Target, a bacterial PIN domain-containing protein: MTGLDTNVLLRYLTQDDPAQFRRAAALIDEVVARGERCAIGVVVCCELVWVLRDKYGADRATVAGVLEAILRTTHFVVEDKDLVRRALEDYRRGPGDFADYLMGWRNRRAGCESTATFDRALKGSDLFVLL

Starting binder, a nanobody (VHH): QVQLVESGGALVQPGGSLRLSCAASGFVSSKSLRRWYRQAPGKEREWVAGMLGIFGVESYEDSVKGRFTISRDDARNTVYLQMNSLKPEDTAVYYCNVYSGGNYWGQGTQVTVSS

Co-folded model of the target and the binder:
């Protein structure tokens, strides 16, 4: 199984660098041809969201759609997929950042009743308590 | 180097339809982030719709959802915006945009929805 870093995944998804796209696609095709899958970490998911939002200027709906497509891709193994999916659902419904919702779910999985935050955008989520 | 040319803007009556086109030339992938923005007189430019990646992820601003449809023709490197059930509030200059190592903009096409 081969892990993908954010830039490899980004080049594969957007094809905005033709040379790097060809190299990323060749790697993914070879991994799949061996009957294997590509691993996508939670750090990569969060970094991808940040790059698409901050560098590409993509709106939230576009970013949410990309994450959904990644979750539906059968040759991708997403770390904590169930929590990533829950965080994506929160991201669609509320104004908070994806990484914050994912952090809140991972803390709950770890036994926390809530996560303390100063971010008022998270006040609608039962994962958080505002200070 | 990268050039975007919009077309299809016109005057239509409320309830009418238009299809905008954005042809890209130069060194840009059809899978790059493609967006439509609009700017009404005296207002800031606002995002309308976007399409991204090999999966063709579509997204829409809430006020146009269900009425507007973004699509692309990969062979022609062209993105479309089908606008149905047009309202006076949709009157604006419509701009297409691509992100490819930077933002590139077309010159815009005027859409006017008026009786």
């Amino acid at each position: 199984m081969t892990g993908l870093d954010t830039n490899v995944l980004l080049r594969y998804l957007t094809q905005d660098d033709p040379a790097q796209f060809r190299r990323a696609a060749a790697l993914i095709d070879e991994v799949v041809a061996r009957g294997e899958r590509c691993a996508i970490g939670v750090v990569v998911c969060c970094e991808l969201v940040w790059v698409l939002r901050d560098k590409y200027g993509a709106d939230r709906a576009t970013v949410a759609g990309v994450l959904e497509a990644i979750l539906r891709t059968t040759h991708f193994v997403v770390e904590d997929k169930d929590l990533v999916r829950r965080a994506l659902e929160d991201y669609r419904r509320g104004p908070g950042d994806f990484a914050d919702y994912l952090m809140g779910w991972r803390n709950r999985r770890a036994g926390c009743e809530s996560t303390a935050t100063f971010d008022r955008a998270l006040k609608g989520s039962d994962l958080f308590v505002l200070l | 180097q990268v050039q975007l040319v919009e077309s299809g803007g016109a005057l239509v009556q409320p309830g009418g339809s238009l299809r905008l086109s954005c042809a890209a030339s130069g060194f840009v992938s059809s899978k790059s982030l493609r967006r439509w923005y609009r700017q009404a007189p005296g207002k800031e430019r606002e995002w309308v719709a976007g399409m991204l990646g090999i999966f063709g992820v579509e997204s829409y601003e809430d006020s146009v959802k269900g009425r507007f449809t973004i699509s692309r023709d990969d062979a022609r490197n062209t993105v479309y915006l089908q606008m149905n059930s047009l309202k006076p509030e949709d009157t604006a200059v419509y701009y297409c945009n691509v992100y490819s190592g930077g933002n590139y903009w077309g010159q815009g096409t005027q859409v006017t929805v008026s009786s």

The site is largely helical and takes in target residues Tyr12 to Asp16, Pro18, and a second stretch running from Lys55 to Phe76. Both chains are numbered sequentially, with no antibody numbering scheme. All structures and outcomes here are predictions from a structural model, plausible but untested by experiment. Each variant is compared with the reference, the best design so far, which at first is the starting binder. Mutations are always in the binder.

What does Phe55→Leu do in CDR2, where the phenyl ring rests against target Leu13 and Ala69? The variant is inferior by the score and has no reliable pose. Leucine keeps the hydrophobic character, so that property alone seems insufficient here, but the contacts offer no fuller explanation.

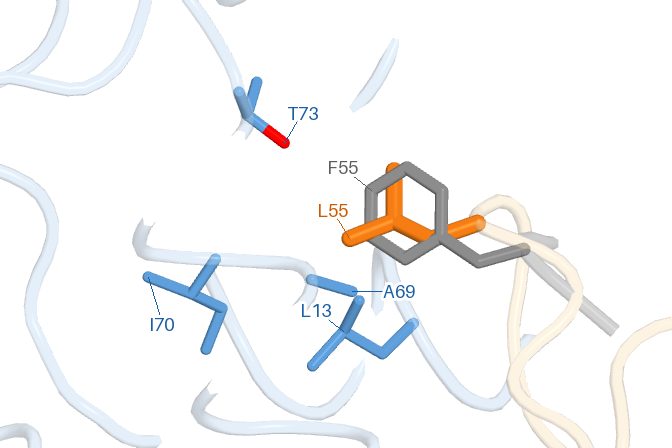
Phe55→Leu, with the old side chain in gray, the new one in orange, and target Leu13, Ala69, Ile70 and Thr73 in blue. These views use one predicted model apiece and draw its polar contacts as dashes; the discussion ignores those that don't recur across predictions.

In CDR3, Tyr99 lies against target Lys55 and Tyr56; how does Tyr99→Arg compare? It is far inferior, and the model cannot place the binder with confidence. An aromatic ring can pack against both a tyrosine and the hydrocarbon stem of a lysine, and losing that surface probably hurts. Arginine also brings a positive charge near target Lys55.

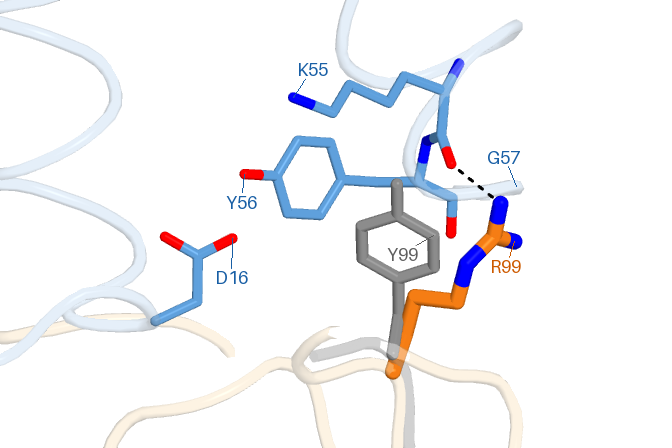
Tyr99→Arg beside target Asp16, Lys55, Tyr56 and Gly57.

Ser32 in CDR1 forms a backbone-to-backbone hydrogen bond with target Thr14, so what follows from Ser32→Ala? The score is essentially unchanged, and the reference stays. Alanine makes the same main-chain bond, which suggests that the serine hydroxyl contributes little.

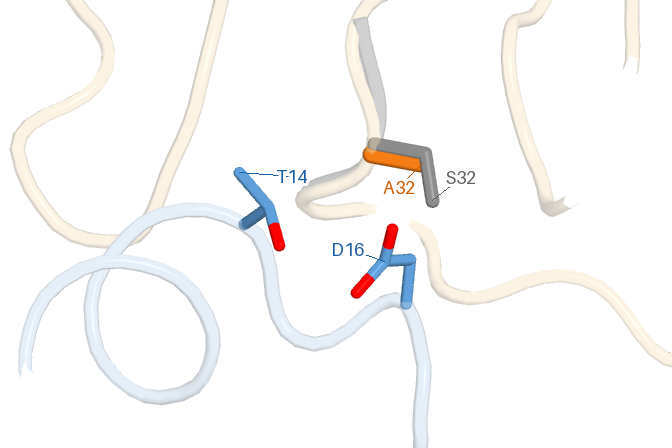
Ser32→Ala near target Thr14 and Asp16.

What about Lys31→Ser, at a CDR1 residue that leans on target Gln15? By the score this variant is far inferior, with no dependable pose. Serine is probably too short to supply the packing that lysine's long chain gives.

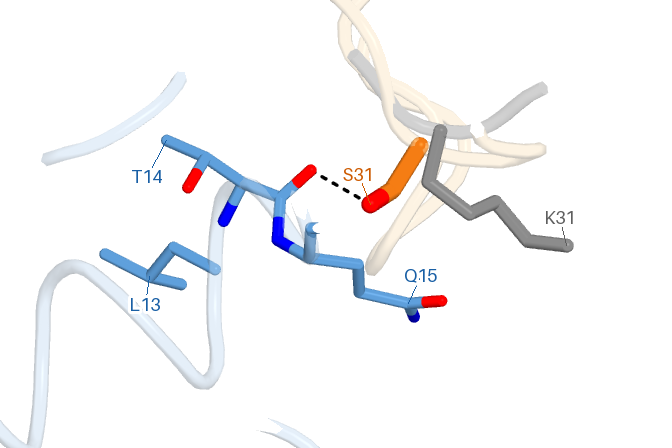
Lys31→Ser with target Leu13, Thr14 and Gln15.

Ser29, also in CDR1, touches the same target Gln15; what is the effect of Ser29→Thr? The result is inferior, and the binder's placement becomes uncertain. Threonine keeps the hydroxyl but adds a methyl group close to the backbone, so there may be little spare room here.

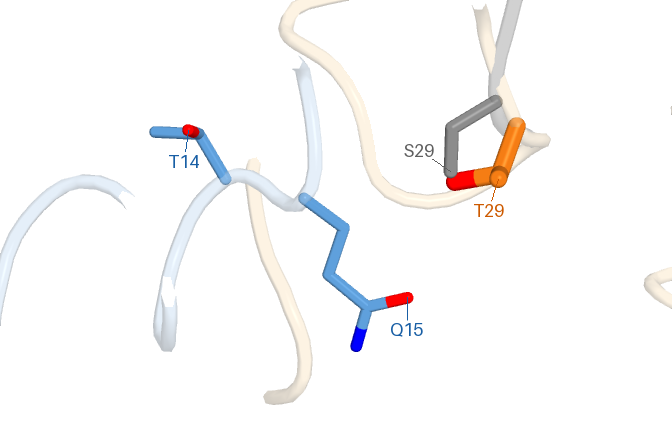
Ser29→Thr next to target Thr14 and Gln15.

How does Gly53→Pro/Ile54→Lys fare in CDR2? Gly53 only grazes target Leu13, while Ile54 packs against target Tyr12 and shares a backbone hydrogen bond with that same Leu13. The pair proves far inferior and yields no trustworthy pose. Proline may distort the loop, or lysine may suit its hydrophobic neighbours poorly, but the two effects cannot be separated.

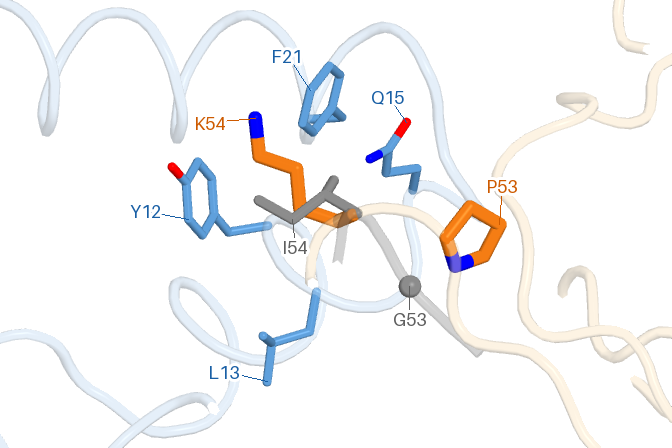
Gly53→Pro/Ile54→Lys near target Tyr12, Leu13, Gln15 and Phe21.

What happens with Lys31→Gln, another mutation of the residue lying against target Gln15? The variant scores about level with the reference and is not carried forward. Glutamine keeps that contact, and binder Phe27 now meets target Pro18. Taken with the serine result, this suggests that position 31 needs length more than charge.

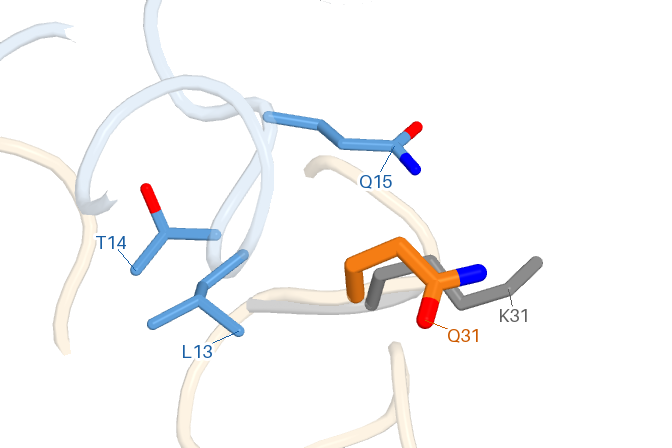
Lys31→Gln with target Leu13, Thr14 and Gln15.

Binder Leu52 in CDR2 nestles among target Thr14, Leu52, Thr62 and Val66; what does Leu52→Arg bring? It brings a far inferior score and no settled pose. The patch is mostly nonpolar, and burying a large charged group there is likely to be costly.

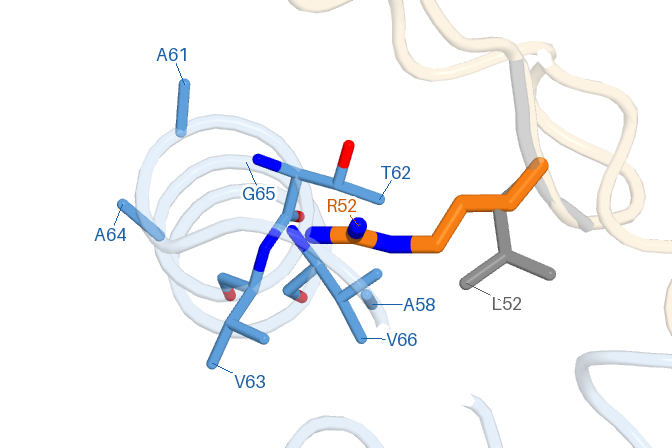
Leu52→Arg, laid onto the reference's pose, near target Ala58, Thr62, Gly65 and Val66.

How does Tyr99→Met affect the position where the ring meets target Lys55 and Tyr56? This variant is far inferior by the score, and its docking is unreliable. Methionine is uncharged, so charge alone cannot account for the arginine result. The missing tyrosine side chain is the likelier common cause.

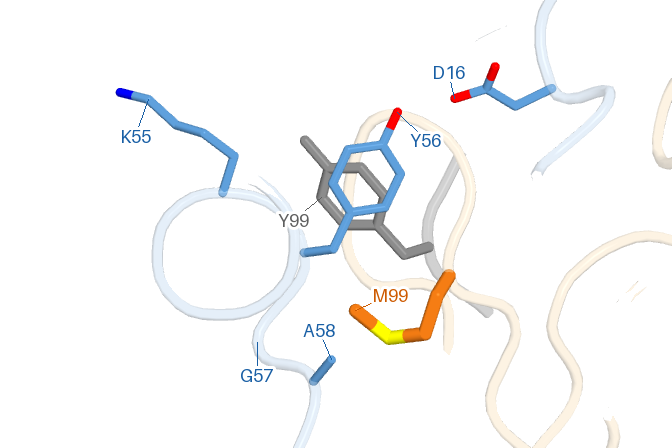
Tyr99→Met beside target Asp16, Lys55, Tyr56, Gly57 and Ala58.

And Tyr99→Leu, which sets a branched hydrocarbon against those two target residues? Again the outcome is far inferior, without a credible pose. The position appears to need tyrosine's flat ring, and perhaps its hydroxyl, since no variant distinguishes the two.

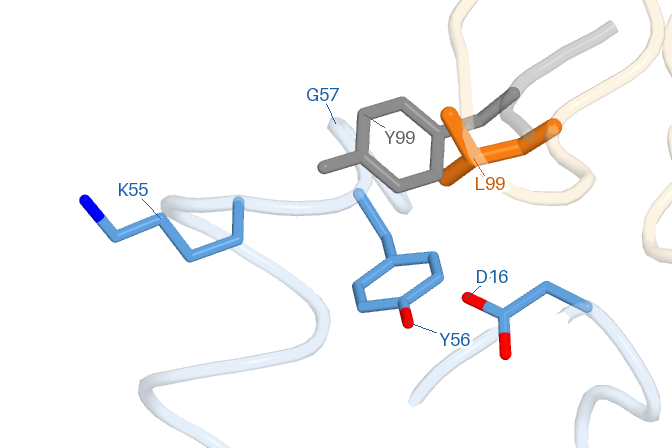
Tyr99→Leu beside target Asp16, Lys55, Tyr56 and Gly57.

Where Ser29 touches target Gln15, what comes of Ser29→Leu? A far inferior variant results, which the model cannot position reliably. Leucine is larger than threonine and loses more, consistent with limited space, although it also removes the hydroxyl.

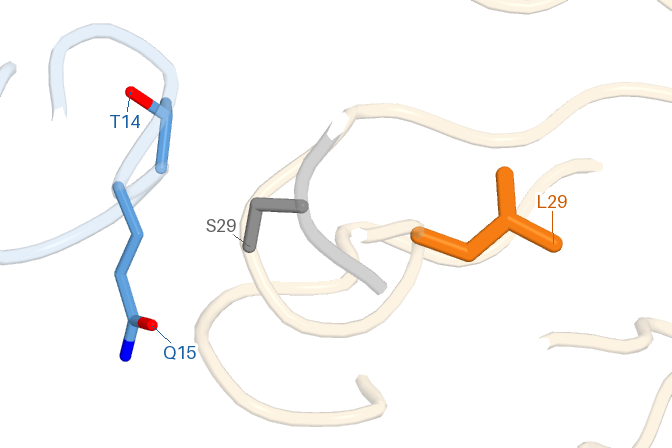
Ser29→Leu, laid onto the reference's pose, next to target Thr14 and Gln15.

What does Leu52→Glu do at the binder position surrounded by target Thr14, Leu52, Thr62 and Val66? The score marks it as far inferior, and no convincing pose emerges. Both charges have now fared badly, so this patch probably calls for a nonpolar side chain.

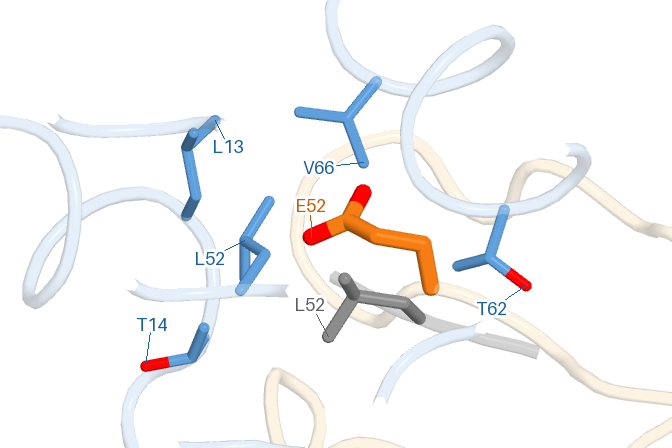
Leu52→Glu, laid onto the reference's pose, among target Leu13, Thr14, Leu52, Thr62 and Val66.

Ser100 in CDR3 just brushes target Asp16; what is the result of Ser100→Gly? There is no appreciable change, and the reference is retained. Glycine makes a similarly faint contact, so the serine side chain seems to do little at the interface.

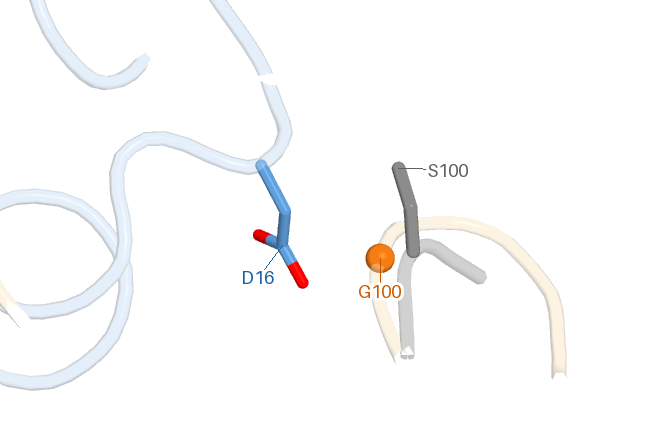
Ser100→Gly near target Asp16.

How does Arg35→Lys/Ile54→Tyr compare? Arg35 in CDR1 hydrogen-bonds to the backbone of target Tyr56 and Gly57, while Ile54 packs on target Tyr12 and bonds to the backbone of target Leu13. The variant is superior by the score and becomes the reference.

Lys35 keeps the bond to target Tyr56 and rests against Gly57, whose backbone now bonds to Tyr37 of the binder's framework. Tyr54 packs against target Tyr12 and Leu13 and hydrogen-bonds to Tyr12, though the backbone bond to Leu13 is gone. Binder Leu52 loses touch with target Thr62 and Val66. Tyrosine's combination of ring and hydroxyl may suit this spot, and the slimmer lysine may make room for Tyr37, but neither mutation can be credited alone.

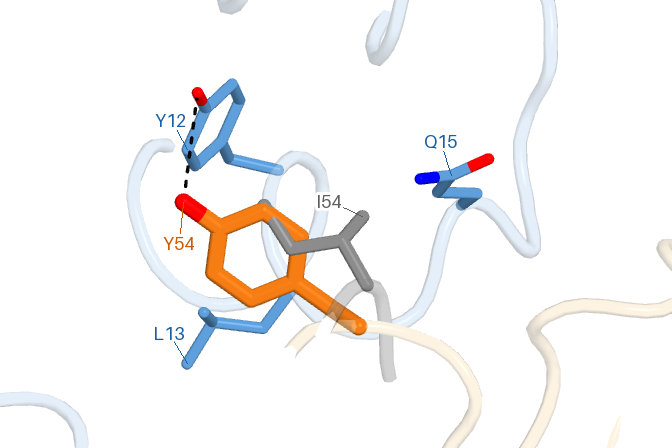
The Ile54→Tyr mutation with target Tyr12, Leu13 and Gln15.

In this reference, Ser32 makes only glancing contact with target Thr14 and Asp16, so what does Ser32→Asn do? It is superior, and the reference now includes it. The backbone hydrogen bond to target Thr14 returns, and binder Leu33 gains a contact with target Thr62. Since the bond involves the main chain, asparagine probably helps by shaping the loop.

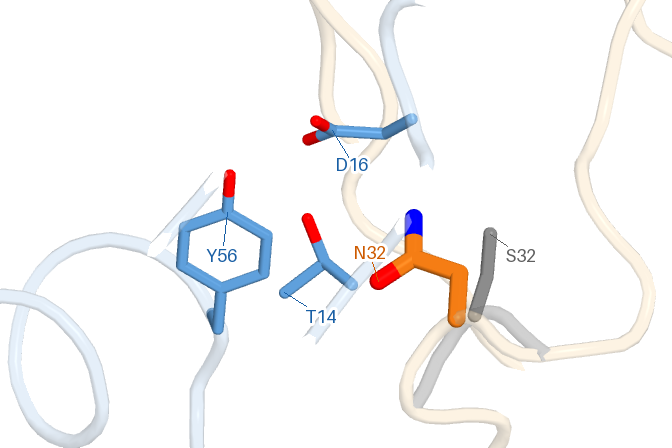
Ser32→Asn near target Thr14, Asp16 and Tyr56.

Tyr54 hydrogen-bonds to target Tyr12 and packs against both it and target Leu13; how does Tyr54→Trp fare? By the score it is far inferior. Tryptophan keeps only the Leu13 contact. Its bulkier ring system has no hydroxyl and apparently fits less well, so being aromatic is not enough.

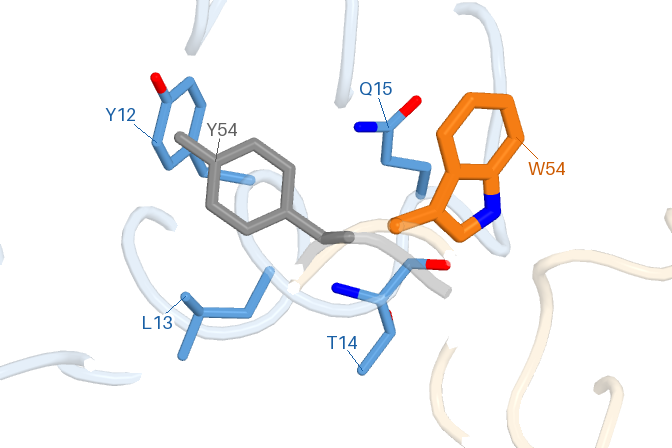
Tyr54→Trp with target Tyr12, Leu13, Thr14 and Gln15.

What follows from Asn32→Gly, at the residue whose backbone bonds to target Thr14? The variant is inferior, and asparagine stays. Glycine only skims Thr14, and binder Leu33 loses target Thr62, although binder Lys35 gains a bond to the backbone of target Gly57. Serine and alanine could each support the Thr14 bond in the starting design, so glycine's flexibility may leave the loop less well positioned.

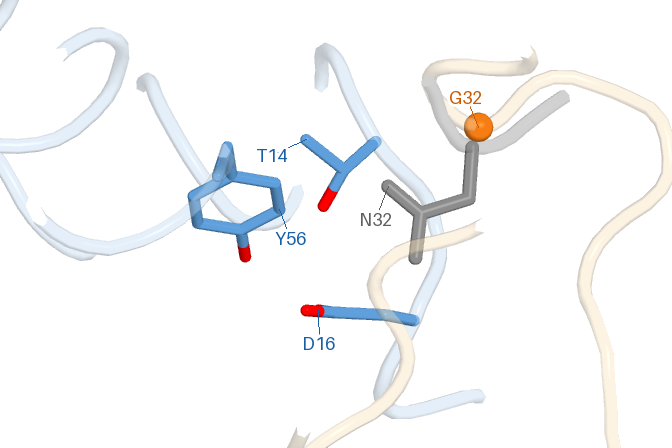
Asn32→Gly near target Thr14, Asp16 and Tyr56.

Phe55 now lies against target Leu13, Ala69 and Ile70; what is the effect of Phe55→Gly? This variant is superior by the score and takes over as the reference. Gly55 hardly reaches target Ala69, but binder Tyr54 now packs there and trades its hydrogen bond to target Tyr12 for one to target Thr73. Binder Leu33 loses contact with target Tyr56.

Removing the side chain probably frees space, or loosens the loop, so that Tyr54 can settle differently. The earlier leucine would have offered little of either freedom, and it was tried with isoleucine still at position 54.

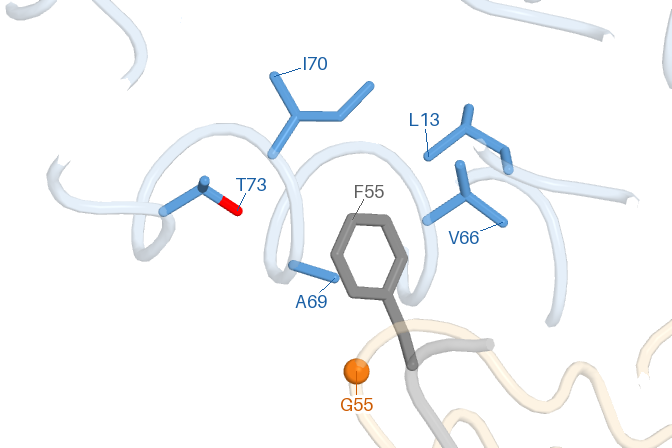
Phe55→Gly near target Leu13, Val66, Ala69, Ile70 and Thr73.

The best design overall carries Ser32→Asn/Arg35→Lys/Ile54→Tyr/Phe55→Gly. It is far superior to the starting binder by the score, and its interface is predicted with confidence.

Its sequence: QVQLVESGGALVQPGGSLRLSCAASGFVSSKNLRKWYRQAPGKEREWVAGMLGYGGVESYEDSVKGRFTISRDDARNTVYLQMNSLKPEDTAVYYCNVYSGGNYWGQGTQVTVSS

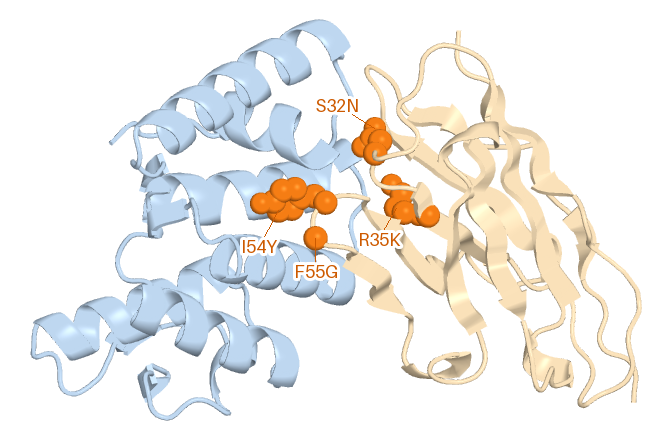
The whole final complex, with the target in pale blue, the binder in pale orange, and the side chains that differ from the start as orange spheres.

What, then, does this target want from a binder? The predictions favor tyrosine at binder position 99, against target Lys55 and Tyr56, and a nonpolar leucine at 52, beside target Thr14. They also favor tyrosine at 54, reaching target Tyr12, Leu13, Ala69 and Thr73, with glycine next to it at 55.

In CDR1 they favor a small serine at 29 and a long lysine or glutamine at 31, both against target Gln15, and asparagine at 32 to support the backbone bond to target Thr14. Lysine at 35 bonds to the backbone of target Tyr56, though it was tested only together with Tyr54. Binder Phe27, Leu33, Tyr37, Trp47, Val57 and Ser59 complete the modelled interface but were never varied.

The predictions argue against added bulk at 29, a short side chain at 31, glycine at 32, either charge at 52, tryptophan at 54, proline at 53 paired with lysine at 54, leucine at 55 in the starting loop, and nonaromatic replacements at 99.